Reshaping a minibinder against a MarR family regulator

Our target is a DNA-binding MarR family transcriptional regulator from Bacillota: MEGFFQHYLRLYRPLINALNELLSEYNLSYSLWQVIYYIKHNGPSTLVEIAKRYSVEKPSITRRVNALEELRLIEKRESRDRREKVIQLTPLGEEIYASCRKKISSFERKMMEHLTEDELQNFFHTLSKIQQQFYSKEGKQQ

Our starting binder has 65 residues in three helices: DLIIEFLLRVLELLFRNARSRSLERLYRRLTRRWSRRLRRAGVSEDDIDNASVFAGGFYRAVASQ

Modelled complex:
Amino acid sequence: MEGFFQHYLRLYRPLINALNELLSEYNLSYSLWQVIYYIKHNGPSTLVEIAKRYSVEKPSITRRVNALEELRLIEKRESRDRREKVIQLTPLGEEIYASCRKKISSFERKMMEHLTEDELQNFFHTLSKIQQQFYSKEGKQQ
Amino acid sequence: DLIIEFLLRVLELLFRNARSRSLERLYRRLTRRWSRRLRRAGVSEDDIDNASVFAGGFYRAVASQ
Repeated sequence: MEGFFQHYLRLYRPLINALNELLSEYNLSYSLWQVIYYIKHNGPSTLVEIAKRYSVEKPSITRRVNALEELRLIEKRESRDRREKVIQLTPLGEEIYASCRKKISSFERKMMEHLTEDELQNFFHTLSKIQQQFYSKEGKQQ
Repeated sequence: DLIIEFLLRVLELLFRNARSRSLERLYRRLTRRWSRRLRRAGVSEDDIDNASVFAGGFYRAVASQ
């Protein structure tokens, strides 16, 4: 039997495909959605900050920001505190965020509707234990 | 599937290097090397972007602790 990481990652394709399909109604992809999500959660942000959050090269994040700007979901503005302009959601971007968030939540509920509360709690517990293994190999946790 | 192989390499790197002061450097090196490999194999920029953001979620969870 293949290891846990391979089994877990088999969810990658169906999950990303489902999210991209859902988001395509708004001309978005999973990666574009994550930029919107980041700005919504963190407020106005520079390209450098967004690139650092996802540990990607600046040209790669620039391409995504340009696509979102073309969709009028984000805008750049001057900042007193920073050398670079900051990127923020437009009113349309806020509206699209809310619509996408609602659709993603509905999708999640549908995926989970046949799971018991115990199954969900056990799954969350298992993920937490696996996450702790990344730290316990370092000798600091537990 | 080269995308899955890339993601496996990310998880392995994070598992082995979670406490390393070099983690960010190693992660960026890995992701840069794999992005080039994926492009040469004809993987679309969209697929590379989606995988990179997904991988970044793992990195952030490990690095922020």

The site includes a largely hydrophobic target surface around Phe5, Leu9, Tyr12 and Phe134, and a more polar region around Ser31, Tyr54, Arg63 and Arg64. Every structure and outcome here comes from computer prediction, and none from an assay. Each round alters the best design so far, which we call the working design.

Round 1 makes N50D+V53Y+F54W in the binder's third helix. On the target, the asparagine touches Ile16, Tyr30 and Ser31; the valine Tyr30, Ser31, Gln34 and Tyr54; and the phenylalanine Tyr12 and Tyr30. Predicted binding increases, and we keep all three. The aspartate adds hydrogen bonds to target Asn20 and Ser31, the tyrosine reaches target Val35, Val56 and Arg64, and the tryptophan picks up target Ile16. Fuller packing and better polar pairing may both contribute.

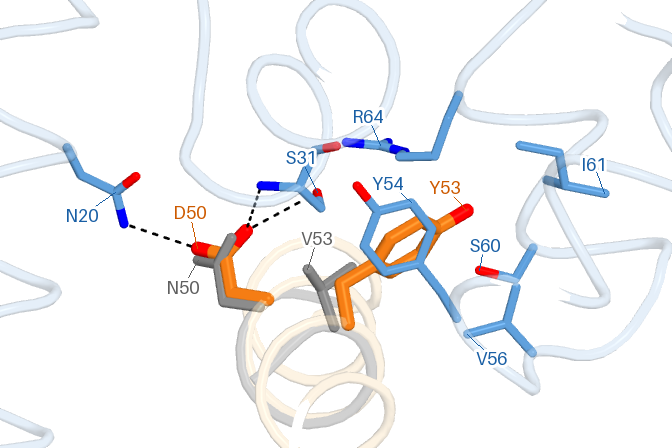
V53Y and N50D near target Asn20, Ser31, Tyr54 and Arg64, with old side chains gray, new ones orange and target residues blue. Here and below, any dashes link polar atoms that lie close in one sampled model; the text goes by what most predictions agree on, which may be fewer bonds.

Round 2 tries L11F+Y53D+W54F. The leucine, in the first helix, touches target Phe5 and Leu9, while the two rings make the contacts we just saw. The prediction is a large step backward, with no reliable placement of the binder. Lost aromatic surface is a plausible cause.

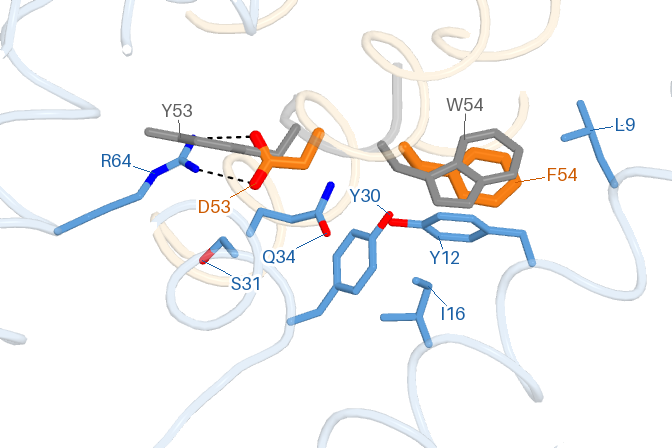
Y53D and W54F beside target Tyr12, Tyr30, Ser31 and Arg64.

Round 3 is L14I+S20Q+W54L. The leucine grazes target Phe134, the loop serine has no lasting partner, and the tryptophan lies against target Tyr12, Ile16 and Tyr30. Predicted affinity is sharply reduced, and the binding arrangement becomes uncertain. Leucine may be too small to stand in for tryptophan, though its effect is not isolated.

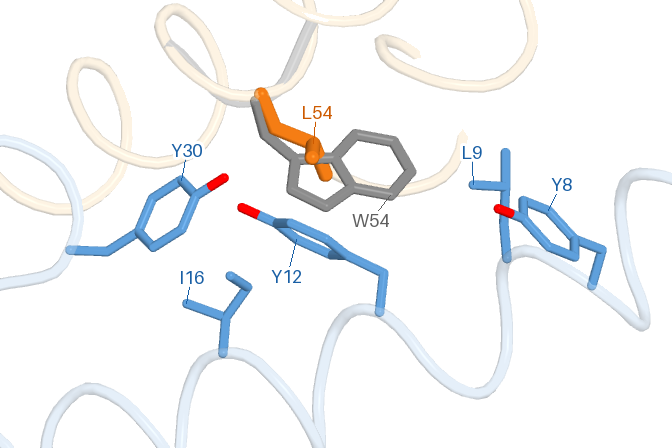
W54L among target Tyr12, Ile16 and Tyr30.

Round 4, D50Q+Y53D, replaces the aspartate bonded to target Asn20 and Ser31 and the tyrosine spanning target Tyr54, Val56 and Arg64. Modelled binding is judged worse. Glutamine keeps a bond to Asn20 but loses those to Ser31, and binder Asp53 makes only a salt bridge to Arg64. That ion pair apparently cannot repay the lost packing and hydrogen bonds.

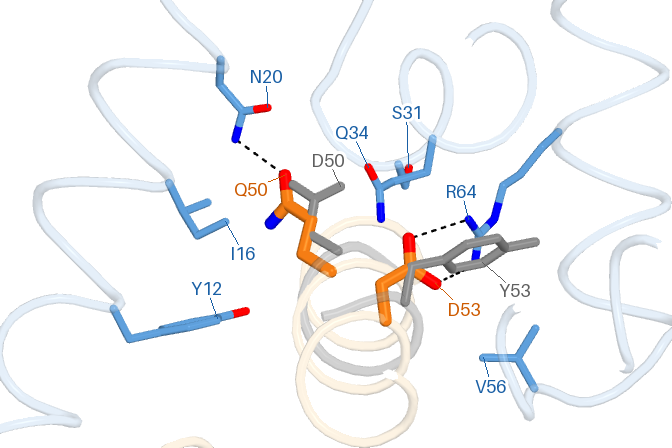
Y53D and D50Q with target Asn20, Ser31, Val56 and Arg64.

Round 5 brings L11F+R19V+D49E+A61Q. The leucine rests on target Phe5 and Leu9, and the aspartate bonds to target Ser60, Arg63 and Arg64. The arginine and alanine skim the target's Tyr135 to Lys137 stretch. Computed binding decreases steeply. Without a trustworthy complex, contacts cannot tell us which replacement is responsible.

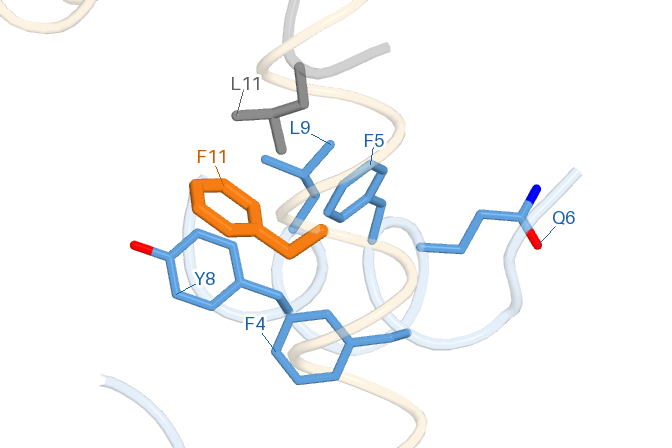
L11F, laid onto the earlier design's pose, near target Phe5, Tyr8 and Leu9.

Round 6 makes L8S+D50Y+R60W. On the target, the leucine covers Phe5, Gln6 and Leu9, the aspartate bonds to Asn20 and Ser31, and the arginine leans on Arg53. This is a major predicted setback, leaving the binder's position unresolved. Removing hydrophobic cover while crowding a polar site could explain it.

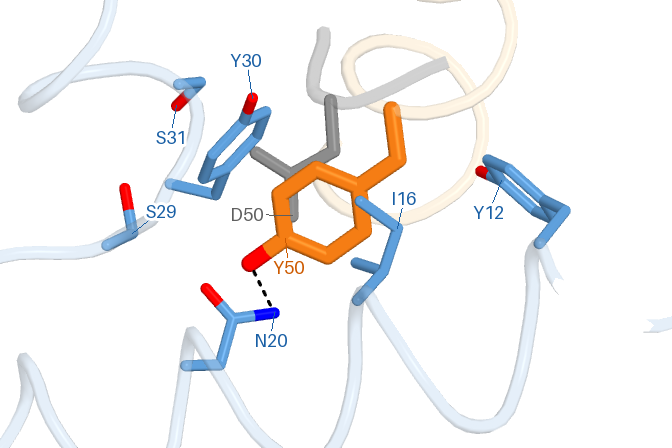
D50Y beside target Asn20, Tyr30 and Ser31.

Round 7, R19M+D50L, changes that same aspartate and the loop arginine that brushes target Ser136 and Lys137. Expected affinity is greatly reduced, and no convincing complex emerges. Leucine resembles aspartate in shape, but its side chain cannot hydrogen bond, which may be the trouble.

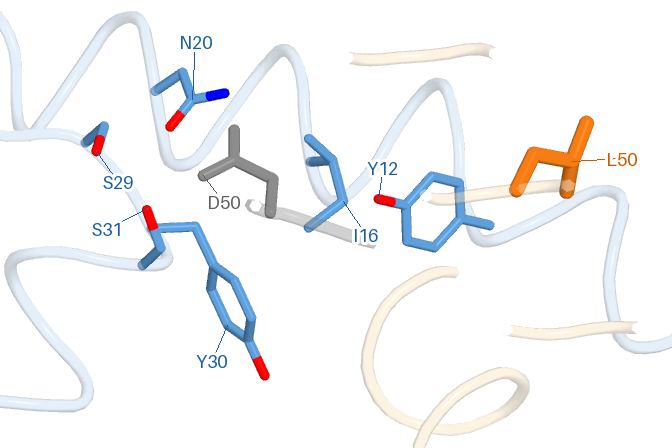
D50L, laid onto the earlier design's pose, near target Asn20, Tyr30 and Ser31.

Round 8 tries I4Y+D49Y+F58I. The isoleucine touches target Tyr12, the aspartate pairs with target Arg63 and Arg64, and the phenylalanine meets target Tyr8. Predicted binding is far worse, with no dependable geometry. Losing an acid beside two arginines is one candidate cause, and disturbed packing is another.

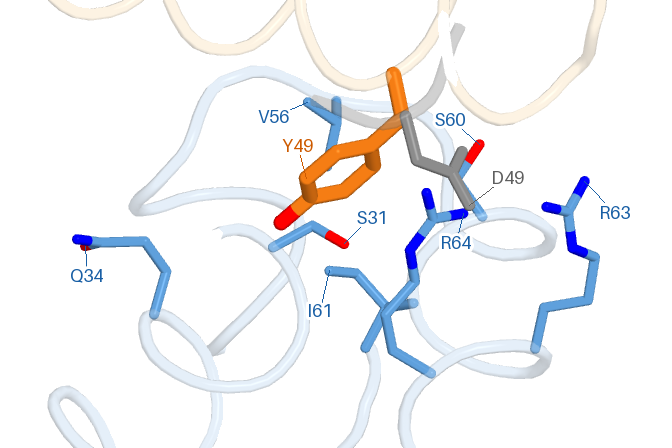
D49Y near target Ser60, Arg63 and Arg64.

Round 9 is I3D+A51I+V62L+Q65F. On the target, the isoleucine contacts Tyr12 and Arg13, the alanine's backbone bonds to Tyr12, and the valine and glutamine meet Phe134 and Tyr135 respectively. Computed binding falls heavily. The complex is too uncertain to read, although charge at binder position 3 or bulk at 51 might disrupt the fit around Tyr12.

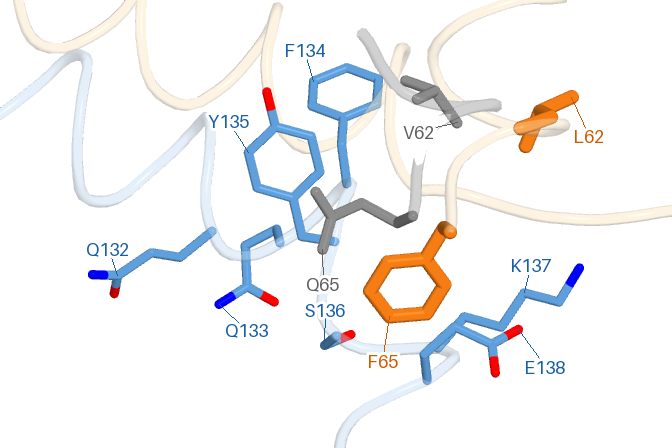
Q65F and V62L, laid onto the earlier design's pose, near target Phe134 and Tyr135.

Round 10 makes D47E+G57S in the third helix. The aspartate has no consistent partner, and the glycine just reaches target Arg53. The prediction is an improvement, so both join the working design. Binder Glu47 forms a salt bridge with target Arg13, while the serine lightly contacts target Gln34, Arg53 and Tyr54. Binder Arg60 also gains a hydrogen bond to target Ser55. These polar additions may together explain the gain.

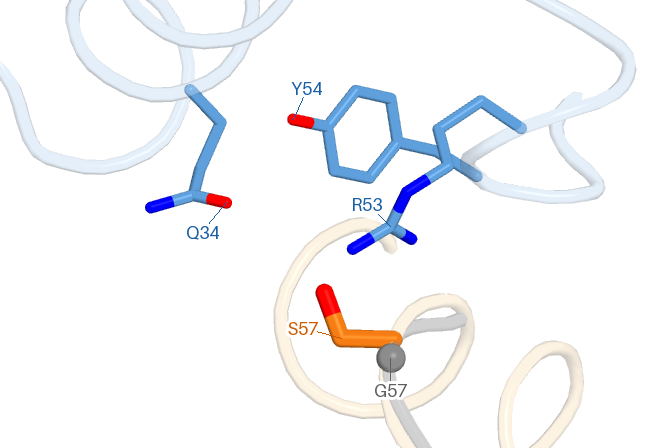
G57S beside target Gln34, Arg53 and Tyr54.

Round 11 brings F15V+Y53Q+G56I. On the target, the phenylalanine touches Phe5 and Phe134, the tyrosine spreads across Ser31, Gln34, Tyr54, Val56 and Arg64, and the glycine grazes Arg53 and Tyr54. Modelled affinity drops sharply, and the binder has no clear placement. Removing two rings probably costs packing, and isoleucine may not fit where glycine sits.

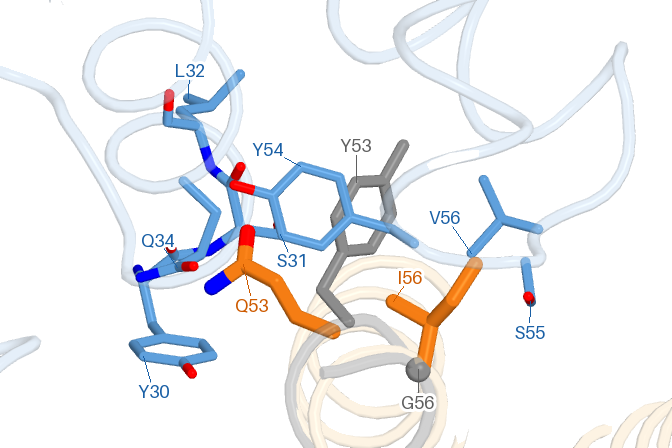
Y53Q and G56I, laid onto the earlier design's pose, near target Ser31, Gln34, Tyr54 and Val56.

Round 12 tries L13F+R60T. The leucine makes no regular target contact, while the arginine lies along target Lys52 and Arg53, bonding to the Lys52 backbone and to Ser55. Predicted binding is about equivalent, so the working design stays. The phenylalanine likewise finds no partner, and the threonine touches Arg53 and bonds to its backbone, seemingly an even trade.

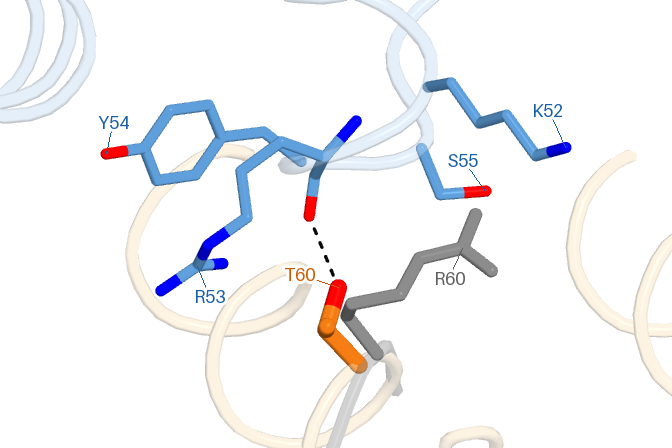
R60T with target Lys52, Arg53 and Ser55.

Round 13, E47D+D50N+Y53V+W54F, restores starting residues in place of the glutamate at target Arg13, the aspartate at target Asn20 and Ser31, and the rings at target Tyr54 and Tyr12. Computed binding decreases greatly. Binder Asp47 keeps the salt bridge here, but the asparagine loses bonds to the Asn20 and Ser31 side chains, and the valine falls short of target Val56 and Arg64. This suggests that binder positions 50, 53 and 54 matter as a group.

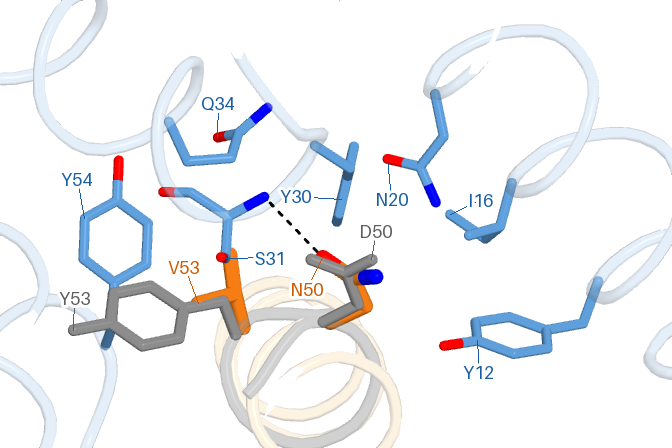
Y53V and D50N near target Asn20, Tyr30, Ser31 and Tyr54.

Round 14 makes L11F+D46N+S52M+R60T. On the target, the leucine touches Phe5 and Leu9, the aspartate pairs with Arg64, the serine brushes Tyr54 and Val56, and the arginine meets Lys52, Arg53 and Ser55. This is a predicted step forward, and we keep all four. The phenylalanine adds target Tyr8, and the threonine bonds to the backbones of Lys52 and Arg53; the other two make only glancing contact. Since R60T belongs to an even result in round 12, the new ring is a tempting explanation, but nothing isolates it. Its presence in rounds 2 and 5 shows why we cannot judge a replacement by its company.

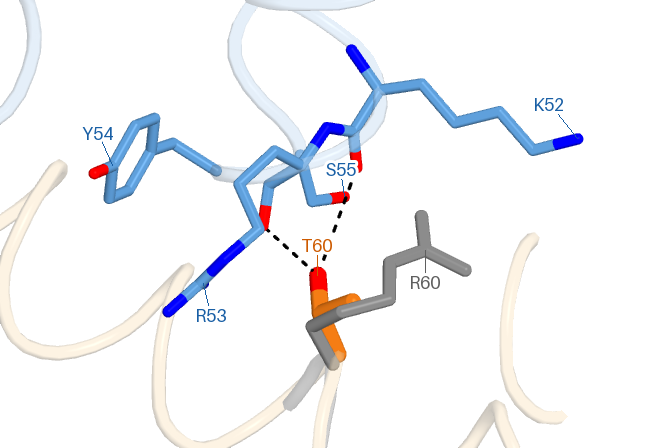
R60T beside target Lys52, Arg53, Tyr54 and Ser55.

Round 15 is S57E+V62F. The serine skims target Arg53 and Tyr54, and the valine sits against target Phe134 and Tyr135. Expected affinity is reduced. The glutamate gains a salt bridge to Arg53 and the phenylalanine keeps the valine's partners, but binder Leu14 loses Phe134 and binder Thr60 loses its bond to target Lys52. The larger side chains may shift their neighbors, though the contacts give no clear answer.

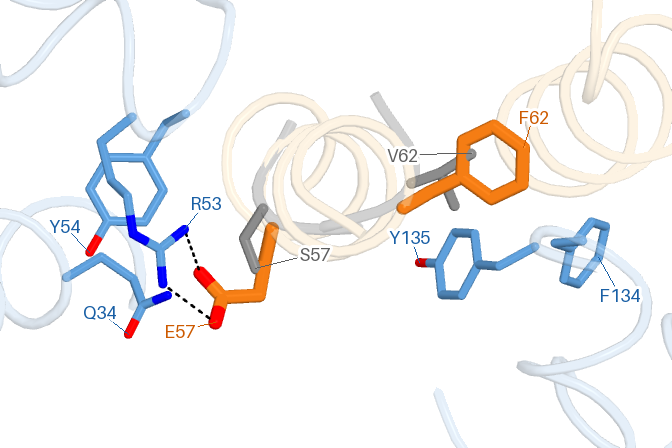
S57E and V62F with target Arg53, Tyr54, Phe134 and Tyr135.

Round 16 tries L8W+R19F+S57Y. On the target, the leucine covers Phe5, Gln6 and Leu9, the arginine grazes Tyr135 through Lys137, and the serine brushes Arg53 and Tyr54. Modelled binding is judged far worse. Yet the tryptophan keeps the same partners, the phenylalanine meets target Phe134 through Ser136, and the tyrosine rests on Arg53. Binder Thr60 again loses its bond to target Lys52, but that hardly explains so large a drop.

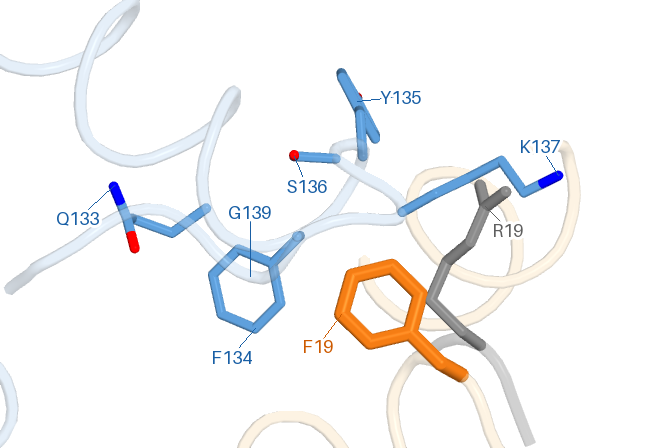
R19F near target Phe134, Tyr135 and Ser136.

Round 17, I3L+Y59L, replaces an isoleucine on target Tyr12 and Arg13 and a tyrosine on target Ser55. Predicted binding decreases. Binder Leu3 retains only Arg13, and binder Leu59 scarcely reaches Ser55. Shape and reach seem to count here, beyond hydrophobicity alone.

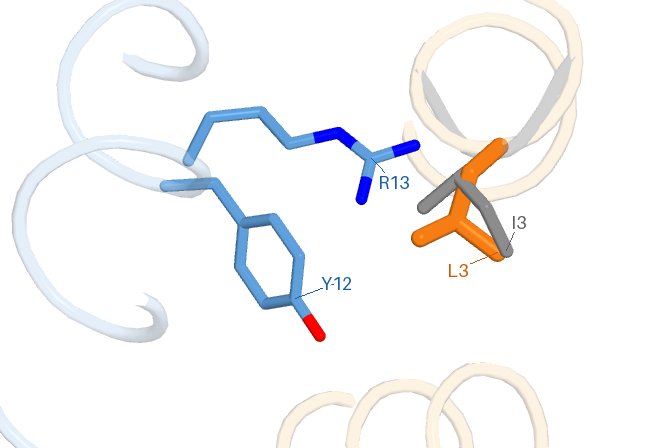
I3L beside target Tyr12 and Arg13.

Round 18 brings D1L+R19P+E45K+F58I. The aspartate pairs with target Arg13 and the glutamate with target Arg63. The arginine skims target Tyr135 through Lys137, and the phenylalanine now lacks a stable partner. The prediction is a long step backward, without a credible complex. Removing both acids and placing lysine near Arg63 probably hurts, and proline may strain the binder's loop.

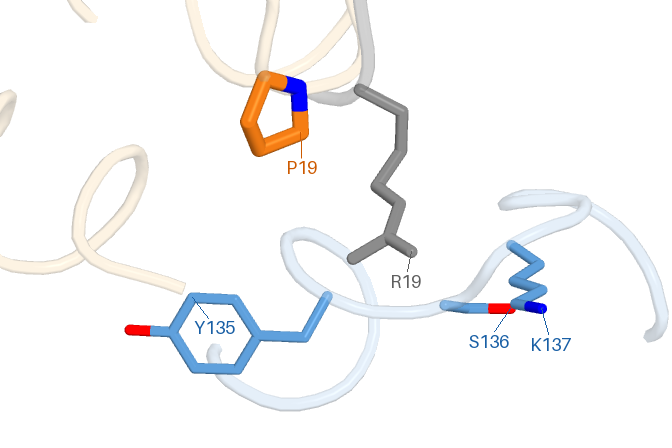
R19P, laid onto the earlier design's pose, near target Tyr135, Ser136 and Lys137.

Round 19 makes D50M+T60D+Q65L. On the target, the aspartate bonds to Asn20 and Ser31, the threonine bonds to the Lys52 and Arg53 backbones, and the glutamine touches Tyr135. Computed affinity is greatly reduced, and the binder's placement is doubtful. Lost hydrogen bonds are a likely cause: every variant that gives up binder Asp50 fares worse, though always alongside other replacements.

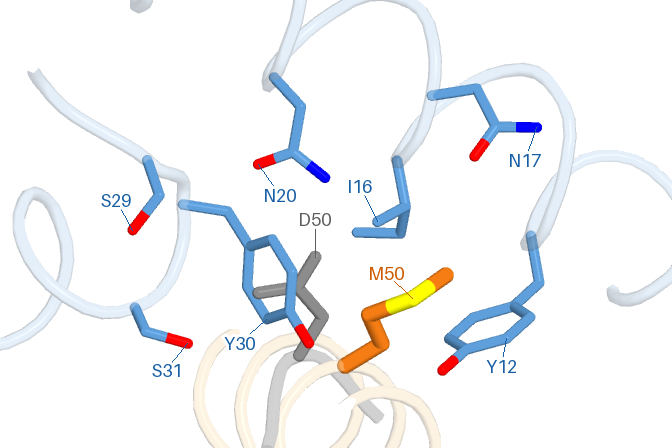
D50M near target Asn20, Tyr30 and Ser31.

The best design overall is the one from round 14, which carries L11F+D46N+D47E+N50D+S52M+V53Y+F54W+G57S+R60T. Its interface is modelled with confidence, and it is predicted to bind far better than the start.

Here is its sequence: DLIIEFLLRVFELLFRNARSRSLERLYRRLTRRWSRRLRRAGVSENEIDDAMYWAGSFYTAVASQ

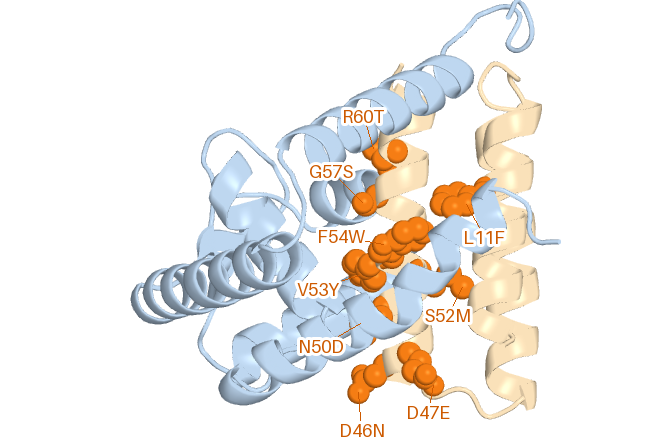
The whole final complex, with the target pale blue, the binder pale orange and side chains that differ from the start as orange spheres.

So what does this target want? On the binder's third helix, the predictions favor aspartate at 50, hydrogen bonding to target Asn20 and Ser31, together with two large aromatics: tyrosine at 53 against target Tyr54, Val56 and Arg64, and tryptophan at 54 against target Tyr12 and Tyr30. On the first helix, they favor hydrophobic side chains at 3, 4, 7, 8, 11, 14 and 15, covering target Phe5, Leu9, Tyr12 and Phe134. Around this core, acids at binder positions 1, 45, 47 and 49 complement target Arg13, Arg63 and Arg64, and threonine at 60 is enough to bond to the target's backbone.

The predictions disfavor nonpolar or bulky residues at binder position 50, smaller side chains at 53 and 54, large ones at 56 and 57, and stripping the acids from 1, 45 or 49. Because every round combines replacements, these preferences remain inferences, best supported for the trio of Asp50, Tyr53 and Trp54 on the binder.